Student: A tyrosine sits amid leucine, proline, histidine and arginine side chains at this site on the minor tail protein from Azeevirinae. What does an antibody Fv need to fit there?

The target sequence: MGQIRTTKTVDTAYALADAELHGSTVTITIDGHAPETGTVSAHPTLPHGYWRFRPISGHRAPLSFHSSDVTEVIFE

The starting Fv: VH: QVQLVQSGAEVKKPGASVKVSCKAFGYTSTRYIVHWVRQAPGQGLEWVGWIIIDRGPTNYAQKFQGRVTMTRDTSISTAYMELSRLRSDDTAVYYCARDDDHRFAAAIWGQGTMVTVSS VL: DIQMTQSPSSVSASVGDRVTIACRASESVDDELNWYQQRPGKAPQLLIYAADFLQSGVPSRFSGSGSGTDFTLTINSLQPEDFATYYCQQSQLLPFTFGGGTKLEIK

The two are predicted to dock like this:
């Protein structure tokens, strides 16, 4: 199994859309935060460009972010 | 530590408008949501709406739609709520509350601004 | 809109007691449920977010549980400073809505 690394300069919006479409587990780095592993989906409530992140660990709360705040997406 | 300081109490007549400010201190980023929540005397909490600070989108509870406008000036770290066509049942303490990391849970609250609407 | 119903509306308890406060949503809010404490004359303070995550700086005697429509806030070993009104709030669907509050009085 391979890992695919993206950066802000590669358009993280495409990486997030691909992860959602395939239900991929990703490790994301949001600016100012440590990397976290989980799944992503388009945010049901916030405007376009916002996403929901659900950590794989049940001990960490879901959070919401804008795709422009993501510095790295690693496909697991 | 981030602190929210709101503008002072206001007394208004029915039909007027009020604009409440909420200034953040100790902050270096615009990546947060400001919620506005009100509380009539002796009553519970009521969500008025939000503004997403870095990008500007707003959402207002239906009962305030058309009467409320939420804005911000990121250069001075200040959010505003303006409520027009005031009536006596708008008398309340108005809170701004800050929601970092878009968790939809407000960890930091201003001290509240009493708005009294009376003839 | 999602209606939030809290019970009881008030409760009287002694220091050291265990108190539970219930919150029911009119439709599922998944885990999008927060708890706030409001002491008299003060702004609300966040206690619990996402149903059961304790906010930083909140004493461990507070805990939350539930999912879907039925949620509880538990205070173990009640302290005098816990005299306050407690509100649940759903953040699943706009507009966000609060429960009516539960006033906790210390005997």
């Amino acid at each position: 199994m391979g890992q695919i690394r993206t950066t802000k300069t590669v358009d993280t919006a495409y990486a997030l859309a691909d992860a959602e479409l395939h239900g991929s587990t990703v490790t994301i780095t949001i600016d100012g935060h440590a990397p976290e592993t989980g799944t992503v989906s388009a945010h049901p409530t916030l405007p376009h460009g916002y996403w929901r992140f659900r950590p794989i660990s049940g001990h960490r709360a879901p959070l919401s972010f804008h795709s422009s705040d993501v510095t790295e997406v690693i496909f697991e | 530590q981030v602190q929210l300081v709101q503008s002072g109490a206001e007394v208004k007549k029915p039909g007027a408008s009020v604009k409440v400010s909420c200034k953040a201190f100790g902050y270096t980023s615009t990546r947060y949501i400001v919620h506005w929540v009100r509380q009539a005397p002796g009553q519970g909490l009521e969500w008025v709406g939000w503004i997403i600070i870095d990008r500007g989108p707003t959402n207002y509870a239906q009962k305030f739609q058309g009467r409320v406008t939420m804005t911000r000036d990121t250069s001075i770290s200040t959010a505003y709520m303006e409520l027009s066509r005031l009536r006596s049942d708008d008398t309340a303490v108005y809170y701004c509350a800050r929601d970092d990391d878009h968790r939809f849970a407000a960890a930091i609250w201003g001290q509240g601004t009493m708005v009294t609407v009376s003839s | 809109d999602i209606q939030m119903t809290q019970s009881p509306s008030s409760v009287s308890a002694s220091v050291g007691d265990r108190v539970t406060i219930a919150c029911r949503a009119s439709e599922s809010v998944d885990d999008e449920l927060n708890w706030y404490q409001q002491r008299p004359g003060k702004a609300p303070q966040l206690l619990i977010y996402a149903a059961d995550f304790l906010q930083s700086g909140v004493p461990s005697r507070f805990s939350g549980s539930g999912s879907g429509t039925d949620f509880t806030l538990t205070i173990n070993s009640l302290q005098p400073e816990d005299f306050a009104t407690y509100y649940c709030q759903q953040s699943q669907l706009l507009p966000f809505t609060f429960g009516g509050g539960t006033k906790l009085e210390i005997k």

Tutor: Every structure and binding outcome here comes from prediction, and nothing is measured. Numbering runs sequentially along each chain, and each step modifies the parent sequence, the best design so far.

Student: The first step pairs heavy-chain I52V with light-chain F53Q. Ile52 rests against target Pro47 and Tyr50, and Phe53 against the target's His59, Arg60 and Ala61 loop. What happens?

Tutor: The modelled interaction gets weaker. No reliable pose emerges, so lost nonpolar packing is only a possible explanation.

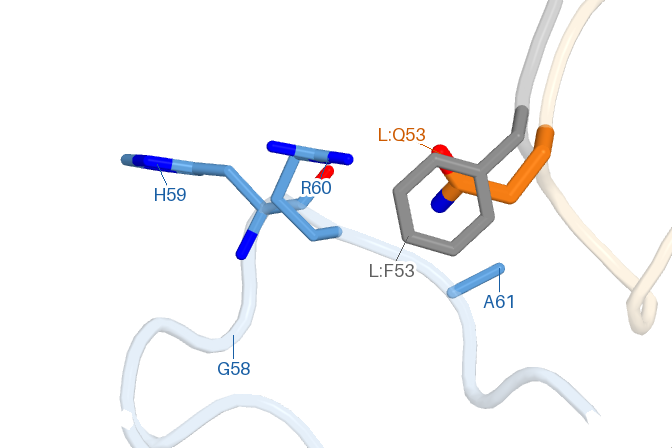
Light-chain F53Q beside target His59, Arg60 and Ala61, with the old side chain gray, the new one orange and target residues blue. Dashes in these pictures mark polar contacts in a single prediction; the text counts only contacts that most of the models share.

Student: What about heavy-chain I33R with light-chain F53D? Ile33 only grazes target Leu46, while Phe53 covers that loop.

Tutor: This is a poorer predicted binder, again without a dependable pose. Either new charge might be costly to bury.

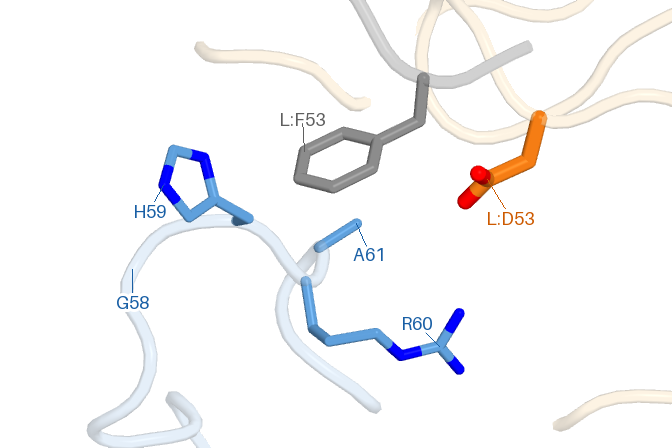
Light-chain F53D beside target His59, Arg60 and Ala61.

Student: And heavy-chain H102Y with light-chain L93S? His102 touches target Ser64 and hydrogen-bonds to it through its own backbone; Leu93 has no consistent contact.

Tutor: The pair is predicted to boost binding greatly, and both mutations enter the parent sequence. Tyr102 nestles among target Leu46, Tyr50, Ser64 and Phe65. Ser93 has no regular partner, so the larger ring filling a mostly nonpolar patch is the likely reason, though neither mutation is tested alone.

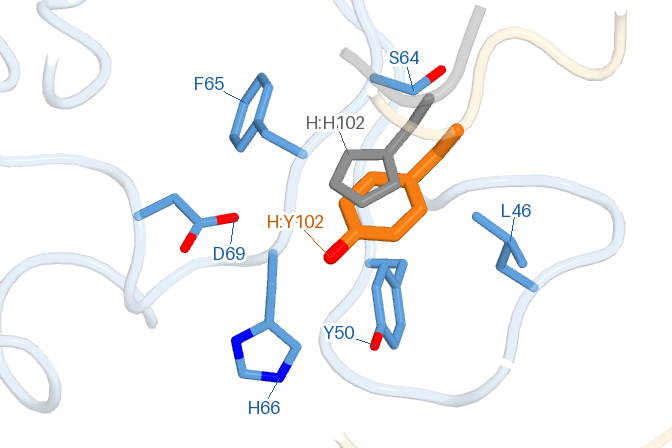
Heavy-chain H102Y among target Leu46, Tyr50, Ser64 and Phe65.

Student: Next come heavy-chain R31K and D100S. Arg31 forms a salt bridge with target Asp69, and Asp100 has no lasting contact. How do they fare?

Tutor: The predicted effect is negative. Lys31 keeps the bridge. Heavy-chain Tyr102 loses target Phe65, but other contacts appear, including a bridge from light-chain Asp31 to target Arg54, so the contacts offer no clear explanation.

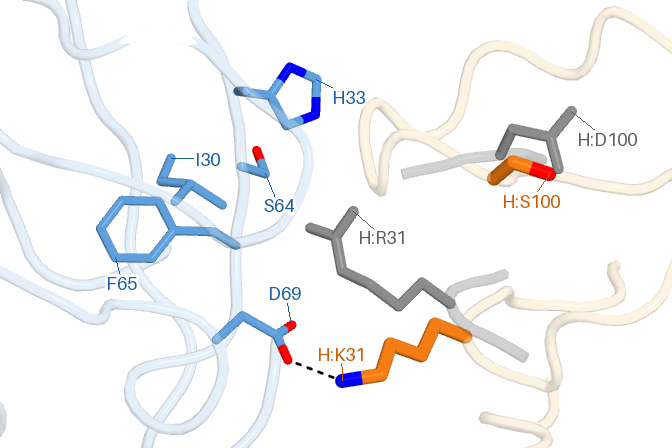
Heavy-chain R31K and D100S with target Ser64, Phe65 and Asp69.

Student: Suppose heavy-chain R31L accompanies light-chain D52N. Arg31 pairs with target Asp69, and Asp52 hydrogen-bonds to target His59.

Tutor: The modelled interaction gets much weaker, with no trustworthy pose. Leucine cannot form a salt bridge, which may matter, but the asparagine could also contribute.

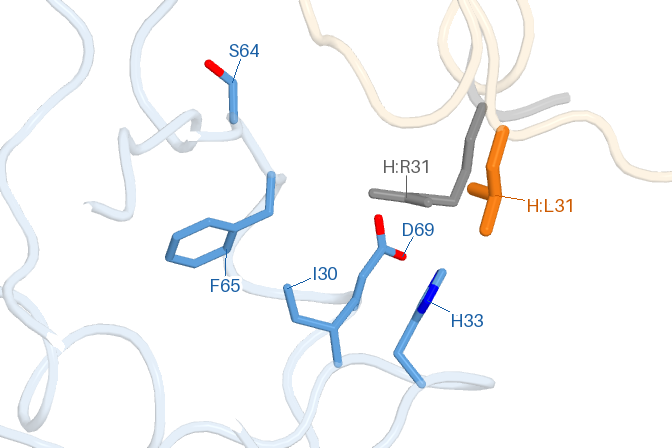
Heavy-chain R31L near target Ile30, His33 and Asp69.

Student: What of light-chain E32Y and F53N? Glu32 makes a salt bridge with target Arg52, and Phe53 lies along the target's His59 loop.

Tutor: They give a far poorer predicted binder whose placement is uncertain. Added bulk beside target Arg52 or removal of the ring from the loop might be responsible.

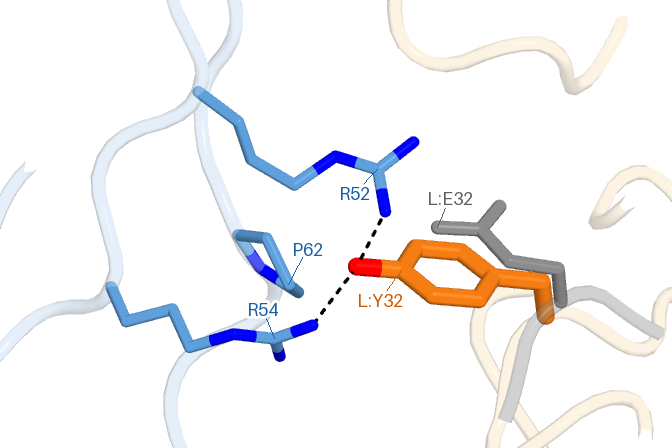
Light-chain E32Y near target Arg52, Arg54 and Pro62.

Student: How about light-chain F53Y and L94I? Phe53 meets the same loop, and Leu94 touches target Thr45.

Tutor: These are predicted to diminish binding sharply. Yet both keep their contacts, and Tyr53 adds hydrogen bonds to the backbone of target Arg60 and Ala61. The contacts do not explain this loss.

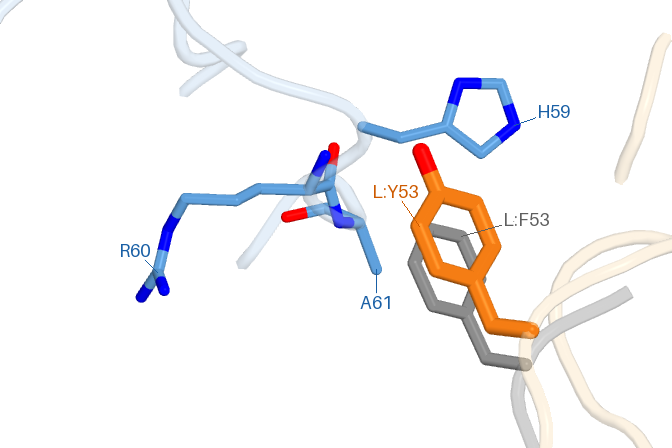
Light-chain F53Y beside target His59, Arg60 and Ala61.

Student: And light-chain F53Y with E32K, changing the loop contact and the partner of target Arg52?

Tutor: The predicted effect is negative. Neither new residue holds a steady contact, and light-chain Asp52 loses its hydrogen bond to target His59. The target's arginines plausibly repel the lysine, though F53Y may share the blame.

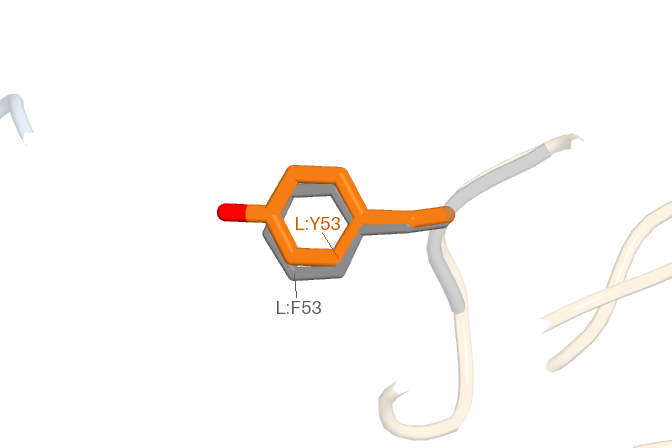
Light-chain F53Y, with the old binder laid onto the new pose and no target residue close enough to draw.

Student: Take heavy-chain P57F and Y102K. Pro57 touches target Pro47, while Tyr102 occupies the patch around target Tyr50. What follows?

Tutor: A much weaker modelled interaction. The pose shifts, Lys102 lies against target Asp69, and Phe57 merely brushes target Tyr50. Giving up the aromatic packing probably costs more than the new contacts repay.

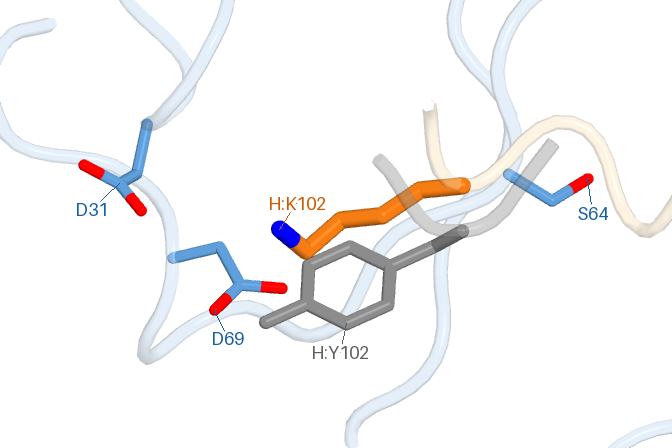
Heavy-chain Y102K near target Asp31, Ser64 and Asp69, with the old binder laid onto the new pose.

Student: What does heavy-chain F104P do alone? Phe104 contacts target His43, Thr45 and Leu46.

Tutor: It makes a better predicted binder and joins the parent sequence. Pro104 sits against target Arg52. Heavy-chain Ile33 and Trp50 gain packing with target Leu46 and Pro47 respectively, and heavy-chain Tyr102 gains a backbone hydrogen bond to target Ser64, although heavy-chain Pro57 leaves target Pro47. The compact, rigid proline may let its neighbors settle closer.

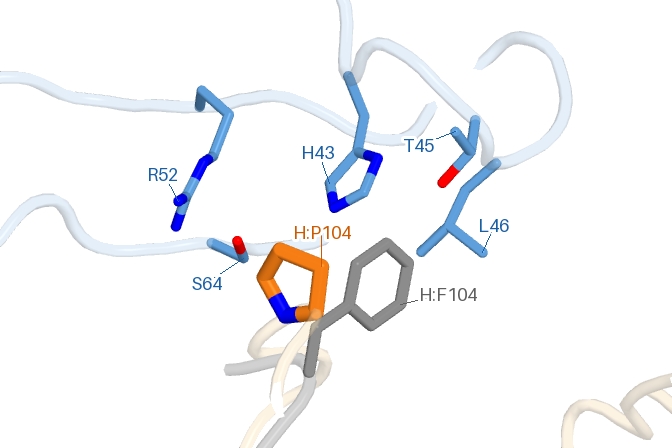
Heavy-chain F104P among target His43, Thr45, Leu46 and Arg52.

Student: Then light-chain E32T and F96G? Glu32 now bridges target Arg52 and Arg54, and Phe96 touches target Thr45.

Tutor: Predicted binding is essentially unchanged, so the parent sequence stays. Thr32 hydrogen-bonds to target Arg52, while Gly96 has no stable contact. A small polar residue can apparently stand in for glutamate here.

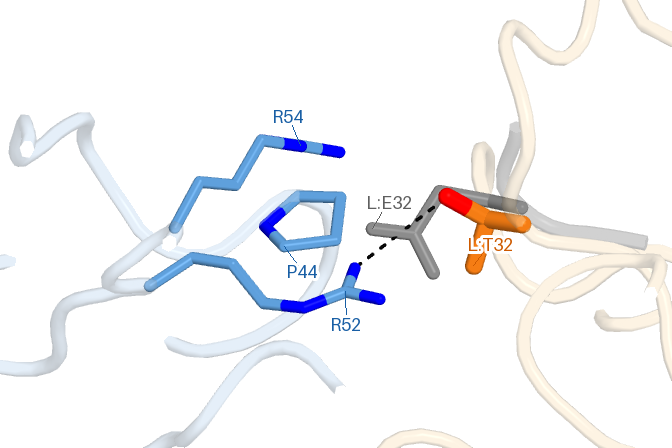
Light-chain E32T near target Pro44, Arg52 and Arg54.

Student: Consider heavy-chain I52V with light-chain F53M. Ile52 now touches target Leu46, Pro47 and Tyr50; Phe53 spans target His59 through Pro62.

Tutor: The predicted effect is strongly negative. Val52 retains only target Tyr50, and Met53 just skims the loop. Both remain nonpolar, which suggests that size and shape matter at one or both positions.

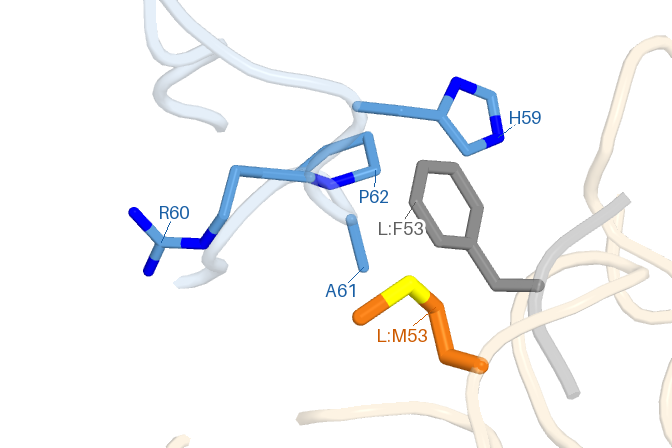
Light-chain F53M beside target His59, Arg60, Ala61 and Pro62.

Student: What about heavy-chain R31K and Y102I? Arg31 now bridges target Asp31 and Asp69, while Tyr102 contacts target Tyr50, Ser64 and Phe65.

Tutor: That combination is predicted to diminish binding. Lys31 bridges only target Asp69, and Ile102 scarcely reaches target Ser64. Lysine may not span both acids as arginine does, and isoleucine probably cannot replace a broad ring.

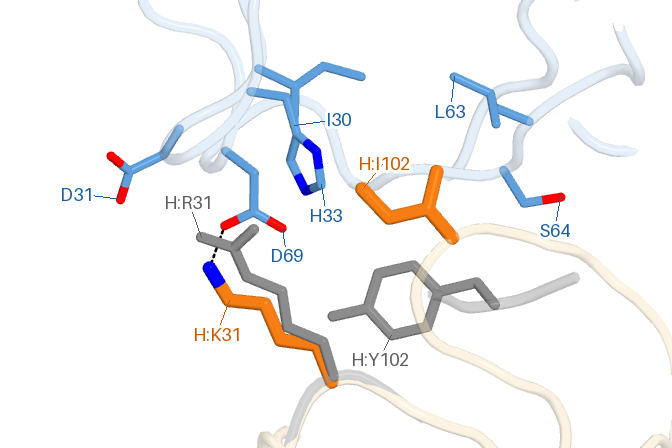
Heavy-chain Y102I and R31K near target Asp31, Ser64 and Asp69, with the old binder laid onto the new pose.

Student: And heavy-chain I33V with R103Q? Ile33 leans on target Leu46, and Arg103 hardly meets target Ser64.

Tutor: The modelled interaction gets stronger, and both pass into the parent sequence. Val33 keeps its contact, while Gln103 hydrogen-bonds to target Arg52 and the backbone of target Pro62. A neutral amide likely suits this positive surface better than arginine, though valine's share is unknown.

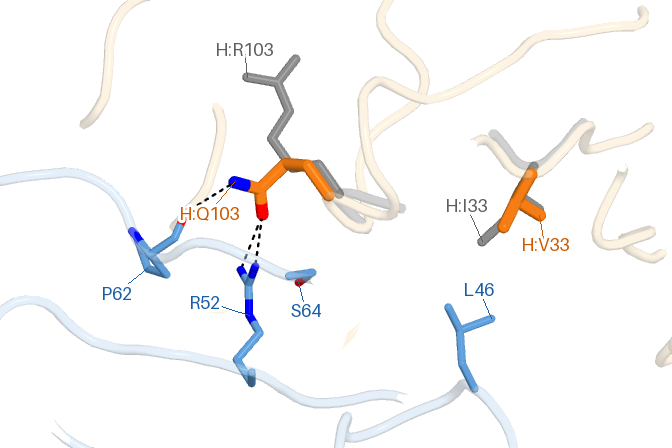
Heavy-chain R103Q and I33V with target Leu46, Arg52, Pro62 and Ser64.

Student: How do heavy-chain Q103S and P104F fare? Gln103 makes those hydrogen bonds, and Pro104 rests against target His43 and Arg52.

Tutor: The result is a much poorer predicted binder. Ser103 loses the bonds, presumably being too short. Phe104 contacts target His43 and Leu46, and heavy-chain Val33 loses that leucine, perhaps through crowding.

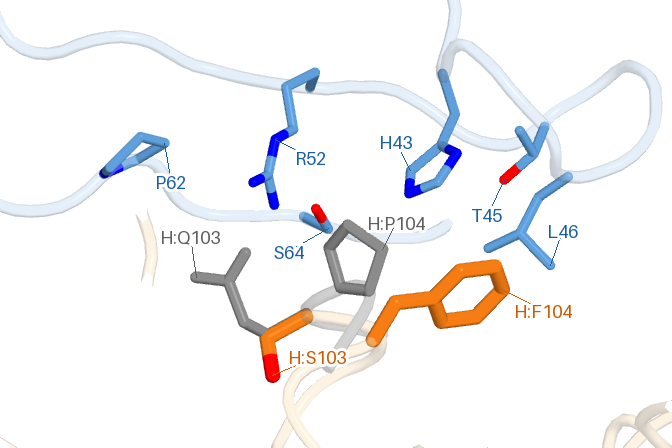
Heavy-chain P104F and Q103S among target His43, Leu46, Arg52 and Pro62.

Student: Which design comes out best overall?

Tutor: The one carrying heavy-chain I33V, H102Y, R103Q and F104P plus light-chain L93S. It is a far better predicted binder than the start, with a confidently modelled interface.

Its sequence: VH: QVQLVQSGAEVKKPGASVKVSCKAFGYTSTRYVVHWVRQAPGQGLEWVGWIIIDRGPTNYAQKFQGRVTMTRDTSISTAYMELSRLRSDDTAVYYCARDDDYQPAAAIWGQGTMVTVSS VL: DIQMTQSPSSVSASVGDRVTIACRASESVDDELNWYQQRPGKAPQLLIYAADFLQSGVPSRFSGSGSGTDFTLTINSLQPEDFATYYCQQSQSLPFTFGGGTKLEIK

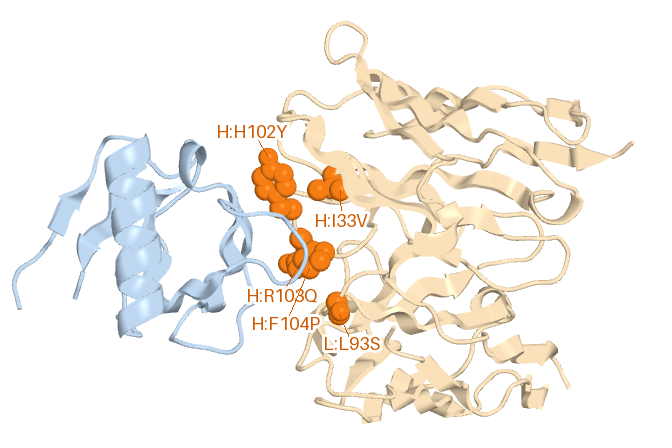
The final complex, with the target pale blue, the binder pale orange and side chains that differ from the start as orange spheres.

Student: So what does this target want from a binder?

Tutor: In heavy-chain CDR3, the predictions favor tyrosine at 102 against target Leu46, Tyr50 and Phe65, glutamine at 103 reaching target Arg52 and Pro62, and compact proline at 104. Only the proline's benefit is isolated; the rest is inferred from paired mutations.

Around that core, they favor heavy-chain Arg31 between target Asp31 and Asp69, heavy-chain Ile52 on the nonpolar patch, and light-chain Phe53 along the target's His59 loop. Light-chain position 32 accepts glutamate or threonine facing the target's arginines. The predictions argue against lysine or a bulky ring there, against losing the ring at heavy-chain 102, and against replacing light-chain Phe53, since every pair that does so fares worse, even with tyrosine.